Scientist: The target is a (S)-ureidoglycine aminohydrolase cupin domain-containing protein from Saccharomycetales: MPLTYKKRSEAYEVTPPQIAPNSFLGDVIASETSKEEQITGGFYKVIPGEPLTYTYGYDELKIVLEVNNGTFTVTDEEGTTVDAKPGDVLYFKKGSTITFKVEGGEDAYAYNFYAGKKYFGQV

The starting nanobody, numbered sequentially along its chain, is: QVQLQESGGGLVQAGGSLRLSCAASGSTDEFDQAGWYRQAPGKQREFVAISIQQNIRYAGSVKGRFTISRDNAKNTVYLQMNSLEPEDTAVYYCNVLVGTKYYWGQGTQVTVSA

A model of the two together, with the target as the first chain:
Amino acid sequence: MPLTYKKRSEAYEVTPPQIAPNSFLGDVIASETSKEEQITGGFYKVIPGEPLTYTYGYDELKIVLEVNNGTFTVTDEEGTTVDAKPGDVLYFKKGSTITFKVEGGEDAYAYNFYAGKKYFGQV
Amino acid sequence: QVQLQESGGGLVQAGGSLRLSCAASGSTDEFDQAGWYRQAPGKQREFVAISIQQNIRYAGSVKGRFTISRDNAKNTVYLQMNSLEPEDTAVYYCNVLVGTKYYWGQGTQVTVSA
């Protein structure tokens, strides 16, 4: 099938598993190719807490879908920091080290969709 | 197609230990990701520990007391819980990624009495 379809109830509305104190991440869709050629998409939710610092083993694009009751900052290893807002698009180069942080009250969060040149489940 | 069976929960006194197991059946594929989560009465499900490839992370409240491990040959993930406290009382769930799907266990009750 050339088209693979995931409903909102199978994608956007599924809370990804928590992978760190401040971060929830989970893949939902990938191309049906060899692992080396795969493009994979998923969702990333971030809440207040110990910031996640992550070194990318692949190239990834991210669009910010929601930022609620707080601020969402994304910082690279050179100290460039952006205050990311809904609709913003971010590119993470393979090899970059990025810190993701949300500040705010207990109900603050940011929610993102990403697509990366990675196999399903690669982190 | 994959089914998870959690075991090892129960009633234990504070300071005691328990070892939880989560065994997968219905697949021969290794876990790409395996983790433990818990839900106390009146609270949201929270992160306890996760093993992603070679990376292991813990919630701050359990670090140093709990140890996640896995046996890929048996498709099983473990949580060794030492120095248990009443605040550790919860239903504990395992979550695994096999192939392109995330699976949750039914949960096992851990009760820590003072």
């Amino acid at each position: 099938m050339p088209l693979t379809y995931k409903k909102r109830s199978e994608a956007y509305e599924v809370t990804p598993p928590q992978i760190a104190p401040n971060s929830f991440l989970g893949d939902v869709i990938a191309s049906e190719t060899s692992k080396e050629e795969q493009i994979t998409g998923g969702f990333y939710k971030v809440i207040p807490g110990e910031p996640l610092t992550y070194t990318y083993g692949y190239d990834e694009l991210k669009i910010v879908l929601e930022v609620n009751n707080g601020t969402f900052t994304v910082t690279d290893e050179e100290g460039t920091t952006v205050d990311a807002k809904p609709g913003d698009v971010l590119y993470f180069k393979k090899g970059s080290t990025i810190t993701f942080k949300v500040e705010g009250g207990e109900d603050a969060y940011a929610y993102n969709f990403y697509a990366g040149k990675k196999y399903f489940g690669q982190v | 197609q994959v089914q998870l069976q959690e075991s090892g929960g129960g009633l234990v006194q504070a300071g005691g230990s328990l070892r939880l197991s989560c065994a997968a059946s219905g697949s021969t594929d290794e876990f790409d990701q395996a983790g433990w989560y818990r839900q106390a009465p009146g609270k949201q499900r929270e992160f306890v520990a996760i093993s992603i490839q070679q990376n292991i992370r813990y919630a701050g409240s359990v670090k140093g007391r709990f140890t996640i491990s896995r046996d890929n040959a048996k498709n099983t993930v473990y949580l060794q819980m030492n120095s248990l406290e009443p605040e550790d009382t919860a239903v504990y769930y395992c979550n695994v990624l096999v192939g392109t799907k995330y699976y949750w266990g039914q949960g096992t009750q851990v009760t820590v009495s003072a």

Colleague: Every structure and binding effect we discuss is a computed prediction, not a laboratory measurement.

Scientist: Does the Y102Q mutant improve binding to the target?

Colleague: No, it is predicted to be a large regression. In the starting design, Y102 in CDR3 lies against the target's P17 and G26 and hydrogen-bonds to the backbone of D27. The mutant has no reliable pose. Glutamine can hydrogen-bond too, but probably cannot replace a flat ring against proline and glycine.

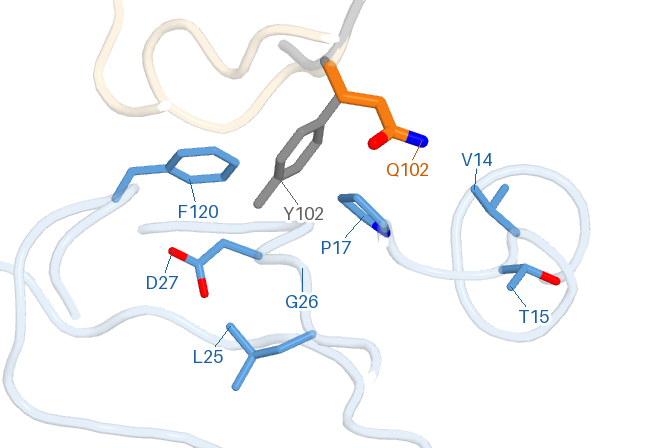
Y102Q is overlaid on the earlier pose near target P17, G26 and D27, with the old side chain gray, the new one orange and target residues blue. Throughout, dashed lines are the polar contacts of just the one model drawn; a bond that most other predictions lack is treated as absent in the text.

Scientist: Does L97M cost us anything?

Colleague: Yes, predicted binding drops. L97, also in CDR3, rests against the target's F120, and with methionine the binder's placement becomes uncertain. Both side chains are hydrophobic, so leucine's compact, branched shape may be what matters.

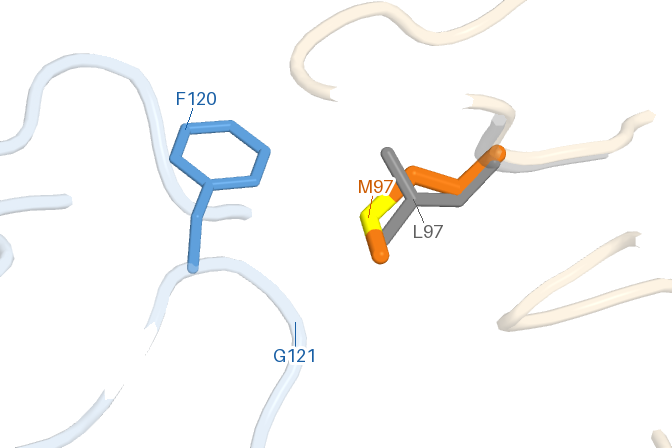
L97M is shown with target F120 and G121.

Scientist: What would you anticipate from I50H, Q53M and Y102N together?

Colleague: A steep decline in predicted binding. In CDR2, I50 touches the target's I19, while Q53 hydrogen-bonds to target Y119 and lies against V123. This mutant makes a hydrophobic contact polar, removes a hydrogen-bonding group and drops the Y102 ring. No clear pose emerges, and any of the three could be responsible.

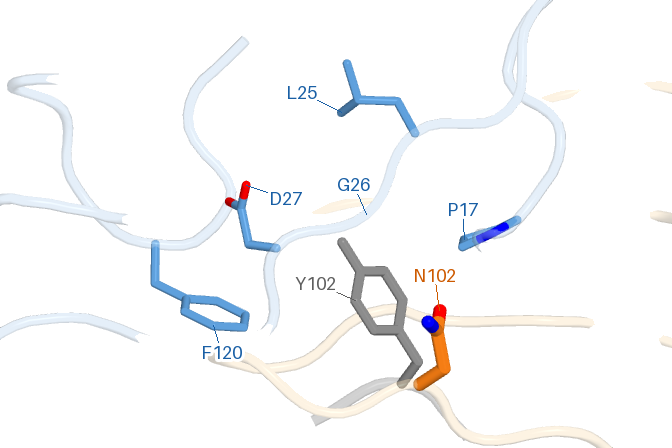
Y102N is overlaid on the earlier pose near target P17, G26 and D27.

Scientist: Does combining R57G, L97F and T100Y weaken or strengthen the association?

Colleague: It is predicted to weaken it greatly, leaving no dependable pose. R57 in CDR2 hydrogen-bonds to the backbone of the target's I19 and leans on A20, and glycine has no side chain for either job. L97 and T100 in CDR3 both meet target F120, where two larger rings might crowd each other.

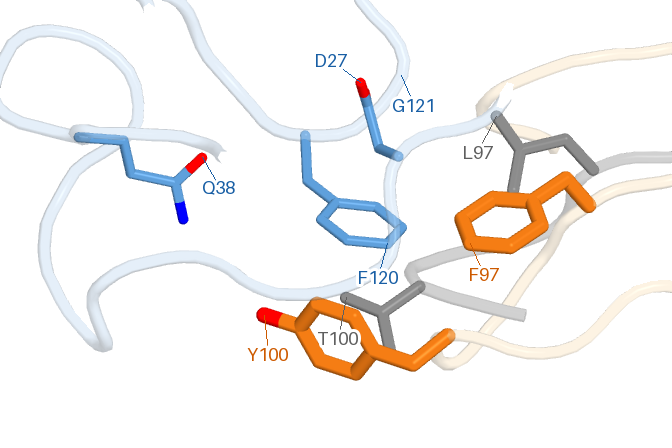
T100Y and L97F are shown with target D27, Q38, F120 and G121.

Scientist: Imagine a mutant differing only by R57I, N95V and G99L. How would its affinity compare?

Colleague: Its predicted affinity is much lower. Isoleucine cannot supply R57's side-chain hydrogen bond. In CDR3, N95 only grazes the target's P17 and G99 only grazes F120, though both might help shape the loop. With no settled pose, I cannot separate these effects.

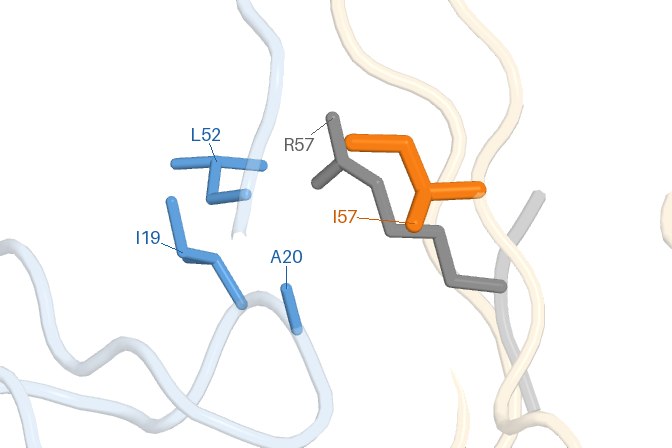
R57I is shown with target I19, A20 and L52.

Scientist: Is Y58V with N95I an improvement?

Colleague: No, it is a major predicted regression, with no trustworthy pose. Y58 in CDR2 merely brushes the target's P21, and N95 is similarly marginal at P17, so the contacts don't explain it. The edits may disturb the nanobody's own structure.

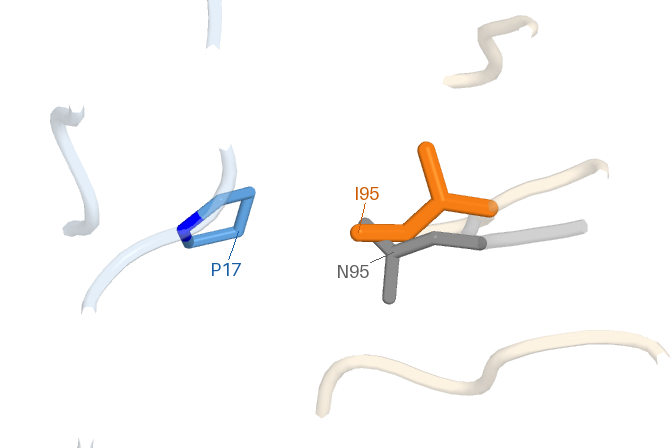
N95I is shown with target P17.

Scientist: Is there a cost to pairing R57K with L97M?

Colleague: Yes, a heavy predicted loss, and the pose is unresolved. The drop exceeds that of L97M alone, which suggests R57K adds harm. Lysine keeps the charge but may not reproduce arginine's hydrogen bond to the target's I19 backbone.

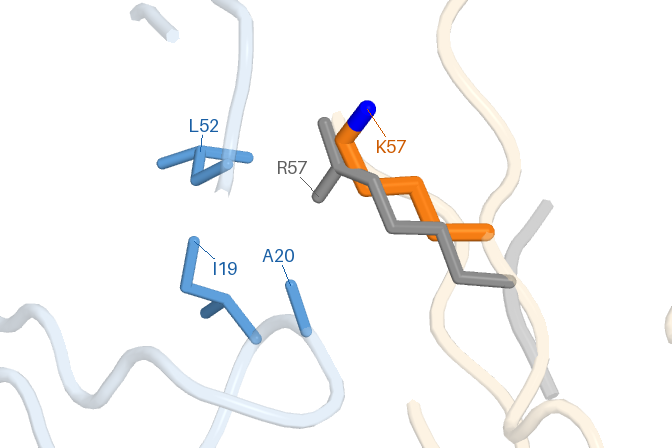
R57K is shown with target I19, A20 and L52.

Scientist: What do you expect from Y58F with V98I?

Colleague: A predicted improvement, so this becomes the working design. F58 skims the target's P21 just as tyrosine does, and position 98 in CDR3 has no lasting target contact with either residue. The contacts don't account for the gain, and neither edit can claim it alone.

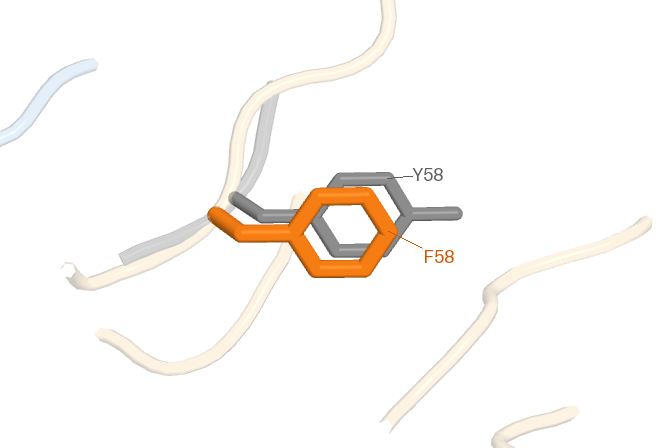
Y58F is shown, with no target residue close enough to be drawn.

Scientist: Do Q33L, R57K and T100V strengthen or weaken the association?

Colleague: They weaken it sharply in the prediction, and no convincing pose forms. Q33 in CDR1 lightly touches the target's P17 and I19, and T100 sits against F120. Both lose their polar groups here. Lysine again replaces R57 beside target I19, which makes it a suspect without isolating it.

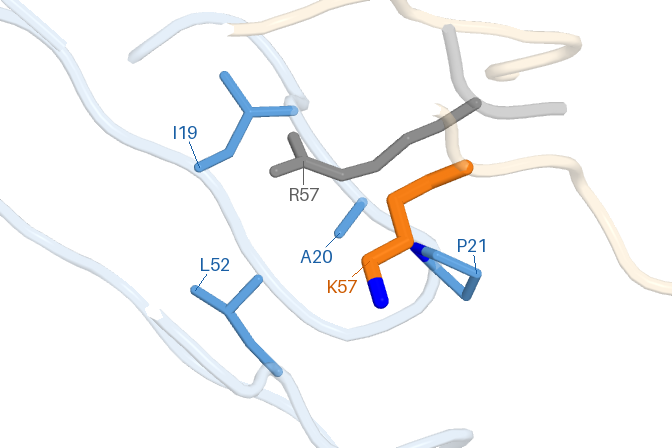
R57K is shown with target I19, A20, P21 and L52.

Scientist: How would affinity compare with only D32I changed?

Colleague: Predicted affinity is comparable. D32 in CDR1 has no persistent target contact, whereas isoleucine reaches the target's G121. The binder's Q53 also gains a hydrogen bond to the backbone of target V123. These additions bring no clear benefit, so the working design keeps D32.

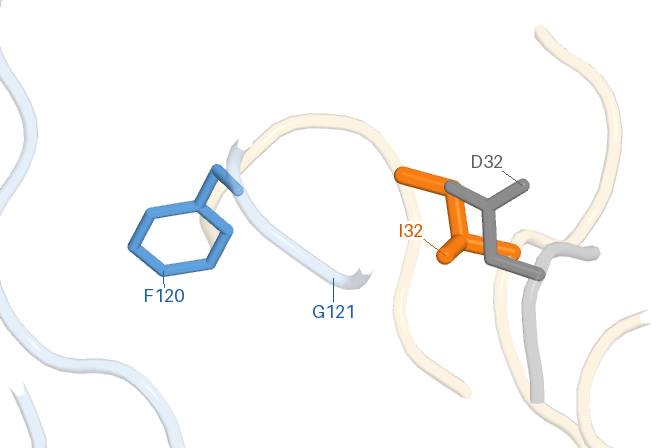
D32I is shown with target F120 and G121.

Scientist: Does T100R represent an improvement?

Colleague: Yes, a predicted improvement, and it joins the working design. Arginine keeps threonine's contact with the target's F120, while adding a salt bridge to E32 and hydrogen bonds to the backbones of A30 and S31. Its long stem and positive tip seem well suited to an aromatic surface beside an acidic loop. The binder's Q53 also bonds to the target's V123 backbone.

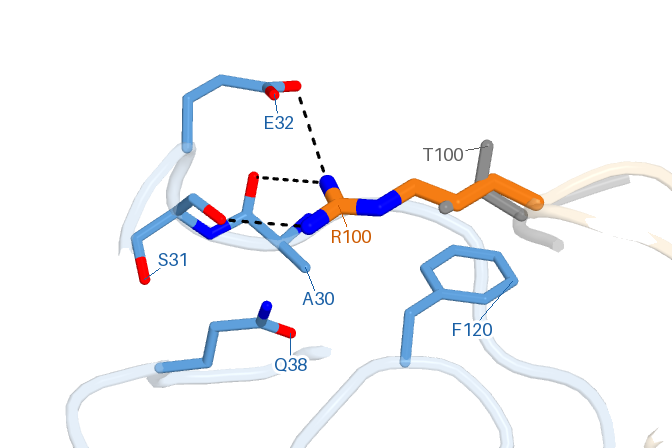
T100R is shown with target A30, S31, E32, Q38 and F120.

Scientist: Do we lose anything with N55Q and F58Y?

Colleague: No, predicted binding holds, and the working design stays as it is. N55 in CDR2 has no stable target contact, and the longer glutamine only just reaches the target's Y54 and V123. The restored Y58 still skims target P21. Such faint contacts fit a neutral result, although the edits could offset each other.

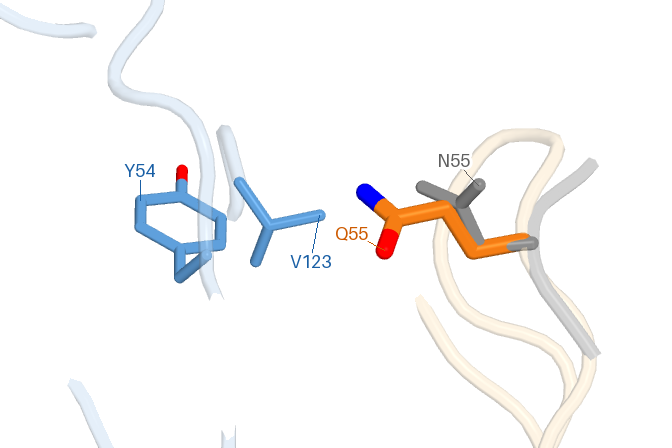
N55Q is shown with target Y54 and V123.

Scientist: What would you anticipate for I50N, R100Q and Y102F?

Colleague: A large predicted decline, without a credible pose. Asparagine is a polar replacement beside the target's I19, glutamine cannot form the salt bridge to target E32, and phenylalanine lacks tyrosine's hydroxyl. Because they come together, we cannot tell whether the ring alone would suffice at binder position 102.

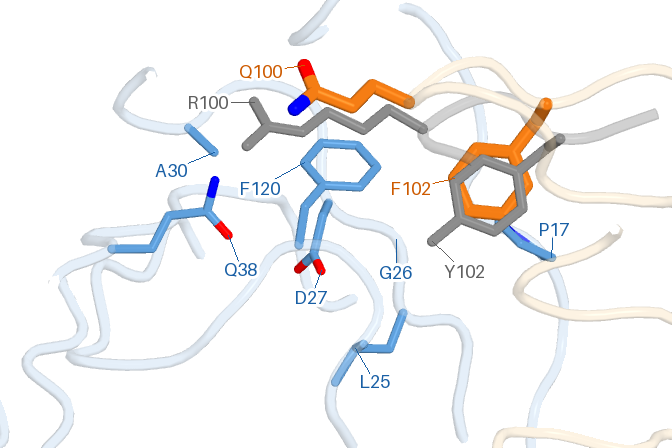
Y102F and R100Q are shown with target P17, G26, D27, A30 and F120.

Scientist: Does Y102G on its own weaken or strengthen the association?

Colleague: It is predicted to weaken it severely, leaving the pose undetermined. Glycine removes the whole side chain that meets the target's P17, G26 and D27, and may loosen CDR3. As with Y102Q, the tyrosine looks like an anchor.

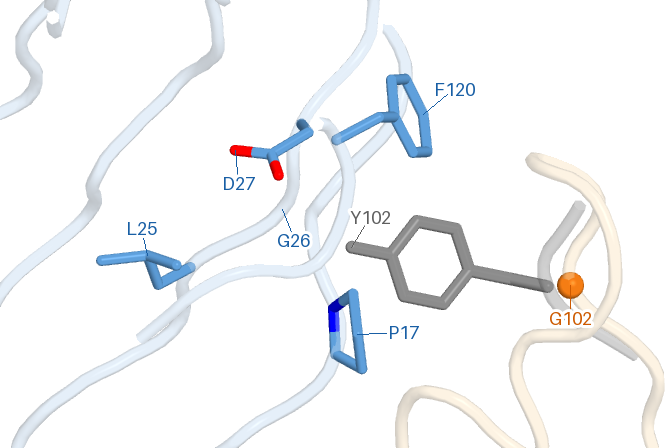
Y102G is shown with target P17, L25, G26, D27 and F120.

Scientist: Suppose the only edit is L97Q. How does affinity compare?

Colleague: It is predicted to be lower. Glutamine still lies against the target's F120, but a polar amide is probably a poorer partner for that ring. Since methionine also falls short, the site seems to favor both leucine's shape and its hydrophobicity.

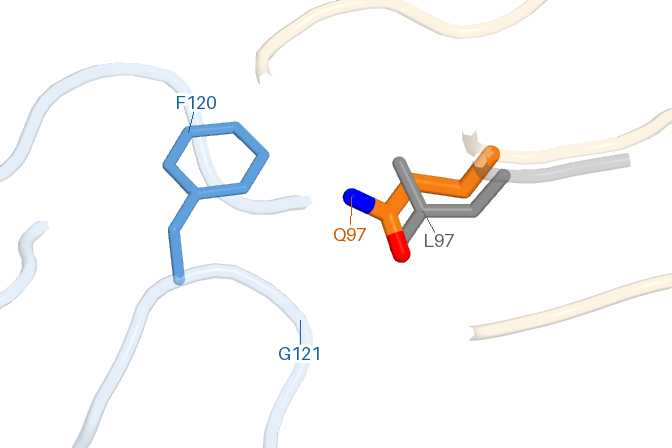
L97Q is shown with target F120 and G121.

Scientist: Do I52L, Q53T and R57N together improve binding?

Colleague: Yes, the predicted improvement is large, and this CDR2 mutant becomes the working design. I52 touches only the target's V123, while leucine spans I19 and V123. T53 trades glutamine's hydrogen bond to target Y119 for packing against it, and keeps the Q122 contact and the V123 backbone bond. N57 preserves arginine's contacts with the target's I19 backbone and A20, so positive charge appears unnecessary there.

Elsewhere, the binder's D32 gains a salt bridge to target K35, its Q33 bonds to the G121 backbone, and its Q54 makes a backbone-to-backbone hydrogen bond with V123. Y102 gives up target G26 and D27 but keeps P17. The shorter side chains may let the target's C-terminal tail settle closer, though no single edit can be credited.

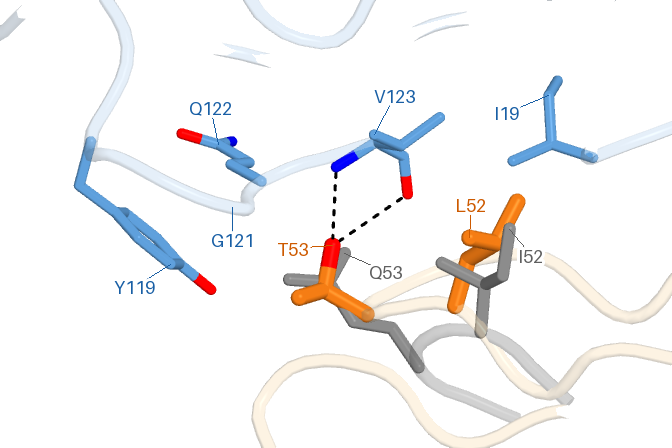
Q53T and I52L are shown with target I19, Y119, G121, Q122 and V123.

Scientist: Do N55F, L97P and Y102I cost us anything?

Colleague: Yes, much of the predicted binding is lost, and the pose shifts. In the working design, N55 now hydrogen-bonds to the target's V123 backbone, whereas phenylalanine rests on target Y54. P97 touches target F120 and G121, and I102 meets F120 instead of P17. The binder's framework Y37 stops packing on target Q18, and R100 loses its bond to A30. The new hydrophobic contacts apparently cannot make up for those displaced.

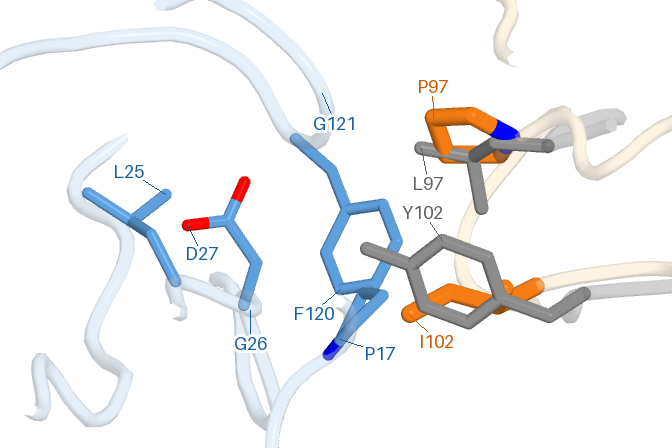
Y102I and L97P are shown with target P17, G26, D27, F120 and G121.

Scientist: Which design is best overall?

Colleague: The working design carrying I52L, Q53T, R57N, Y58F, V98I and T100R. It has a confidently modelled interface and is predicted to bind far better than the start: QVQLQESGGGLVQAGGSLRLSCAASGSTDEFDQAGWYRQAPGKQREFVAISLTQNINFAGSVKGRFTISRDNAKNTVYLQMNSLEPEDTAVYYCNVLIGRKYYWGQGTQVTVSA

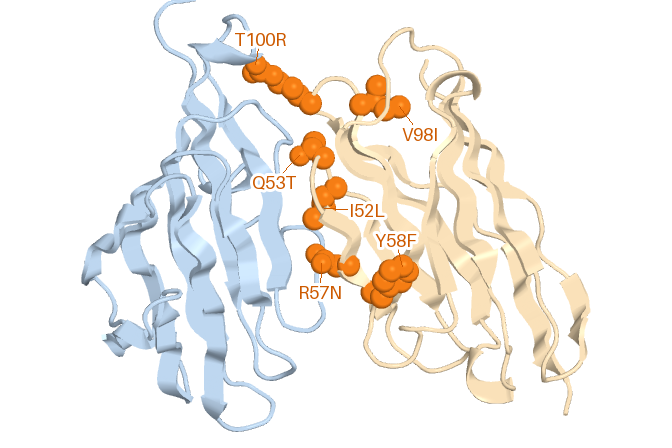
The final complex has the target in pale blue, the binder in pale orange and the side chains that differ from the start as orange spheres.

Scientist: So what does this target want from a binder?

Colleague: The predictions favor gripping two stretches, the target's P17 to A20 loop and its Y119 to V123 tail. On the loop, the binder uses aromatic framework residues Y37 and F47 around Q18, hydrophobic I50 and L52 against I19, a hydrogen-bond donor such as N57 for the I19 backbone, and tyrosine at 102 against P17.

At the tail, they favor leucine at binder position 97 against F120, with L52 also reaching V123 and a small polar T53 beside Y119 and Q122. The binder's Q33 and positions 53 to 55 hydrogen-bond to the tail's backbone. At the edges, charges pair up: binder R100 with target E32, and binder D32 with target K35.

The clearest things to avoid are glutamine or glycine at binder position 102, and methionine or glutamine at 97. Polar residues at 50, branched hydrophobic ones at 95, and glycine, isoleucine or lysine at 57 also look unfavorable, though they appear only alongside other edits.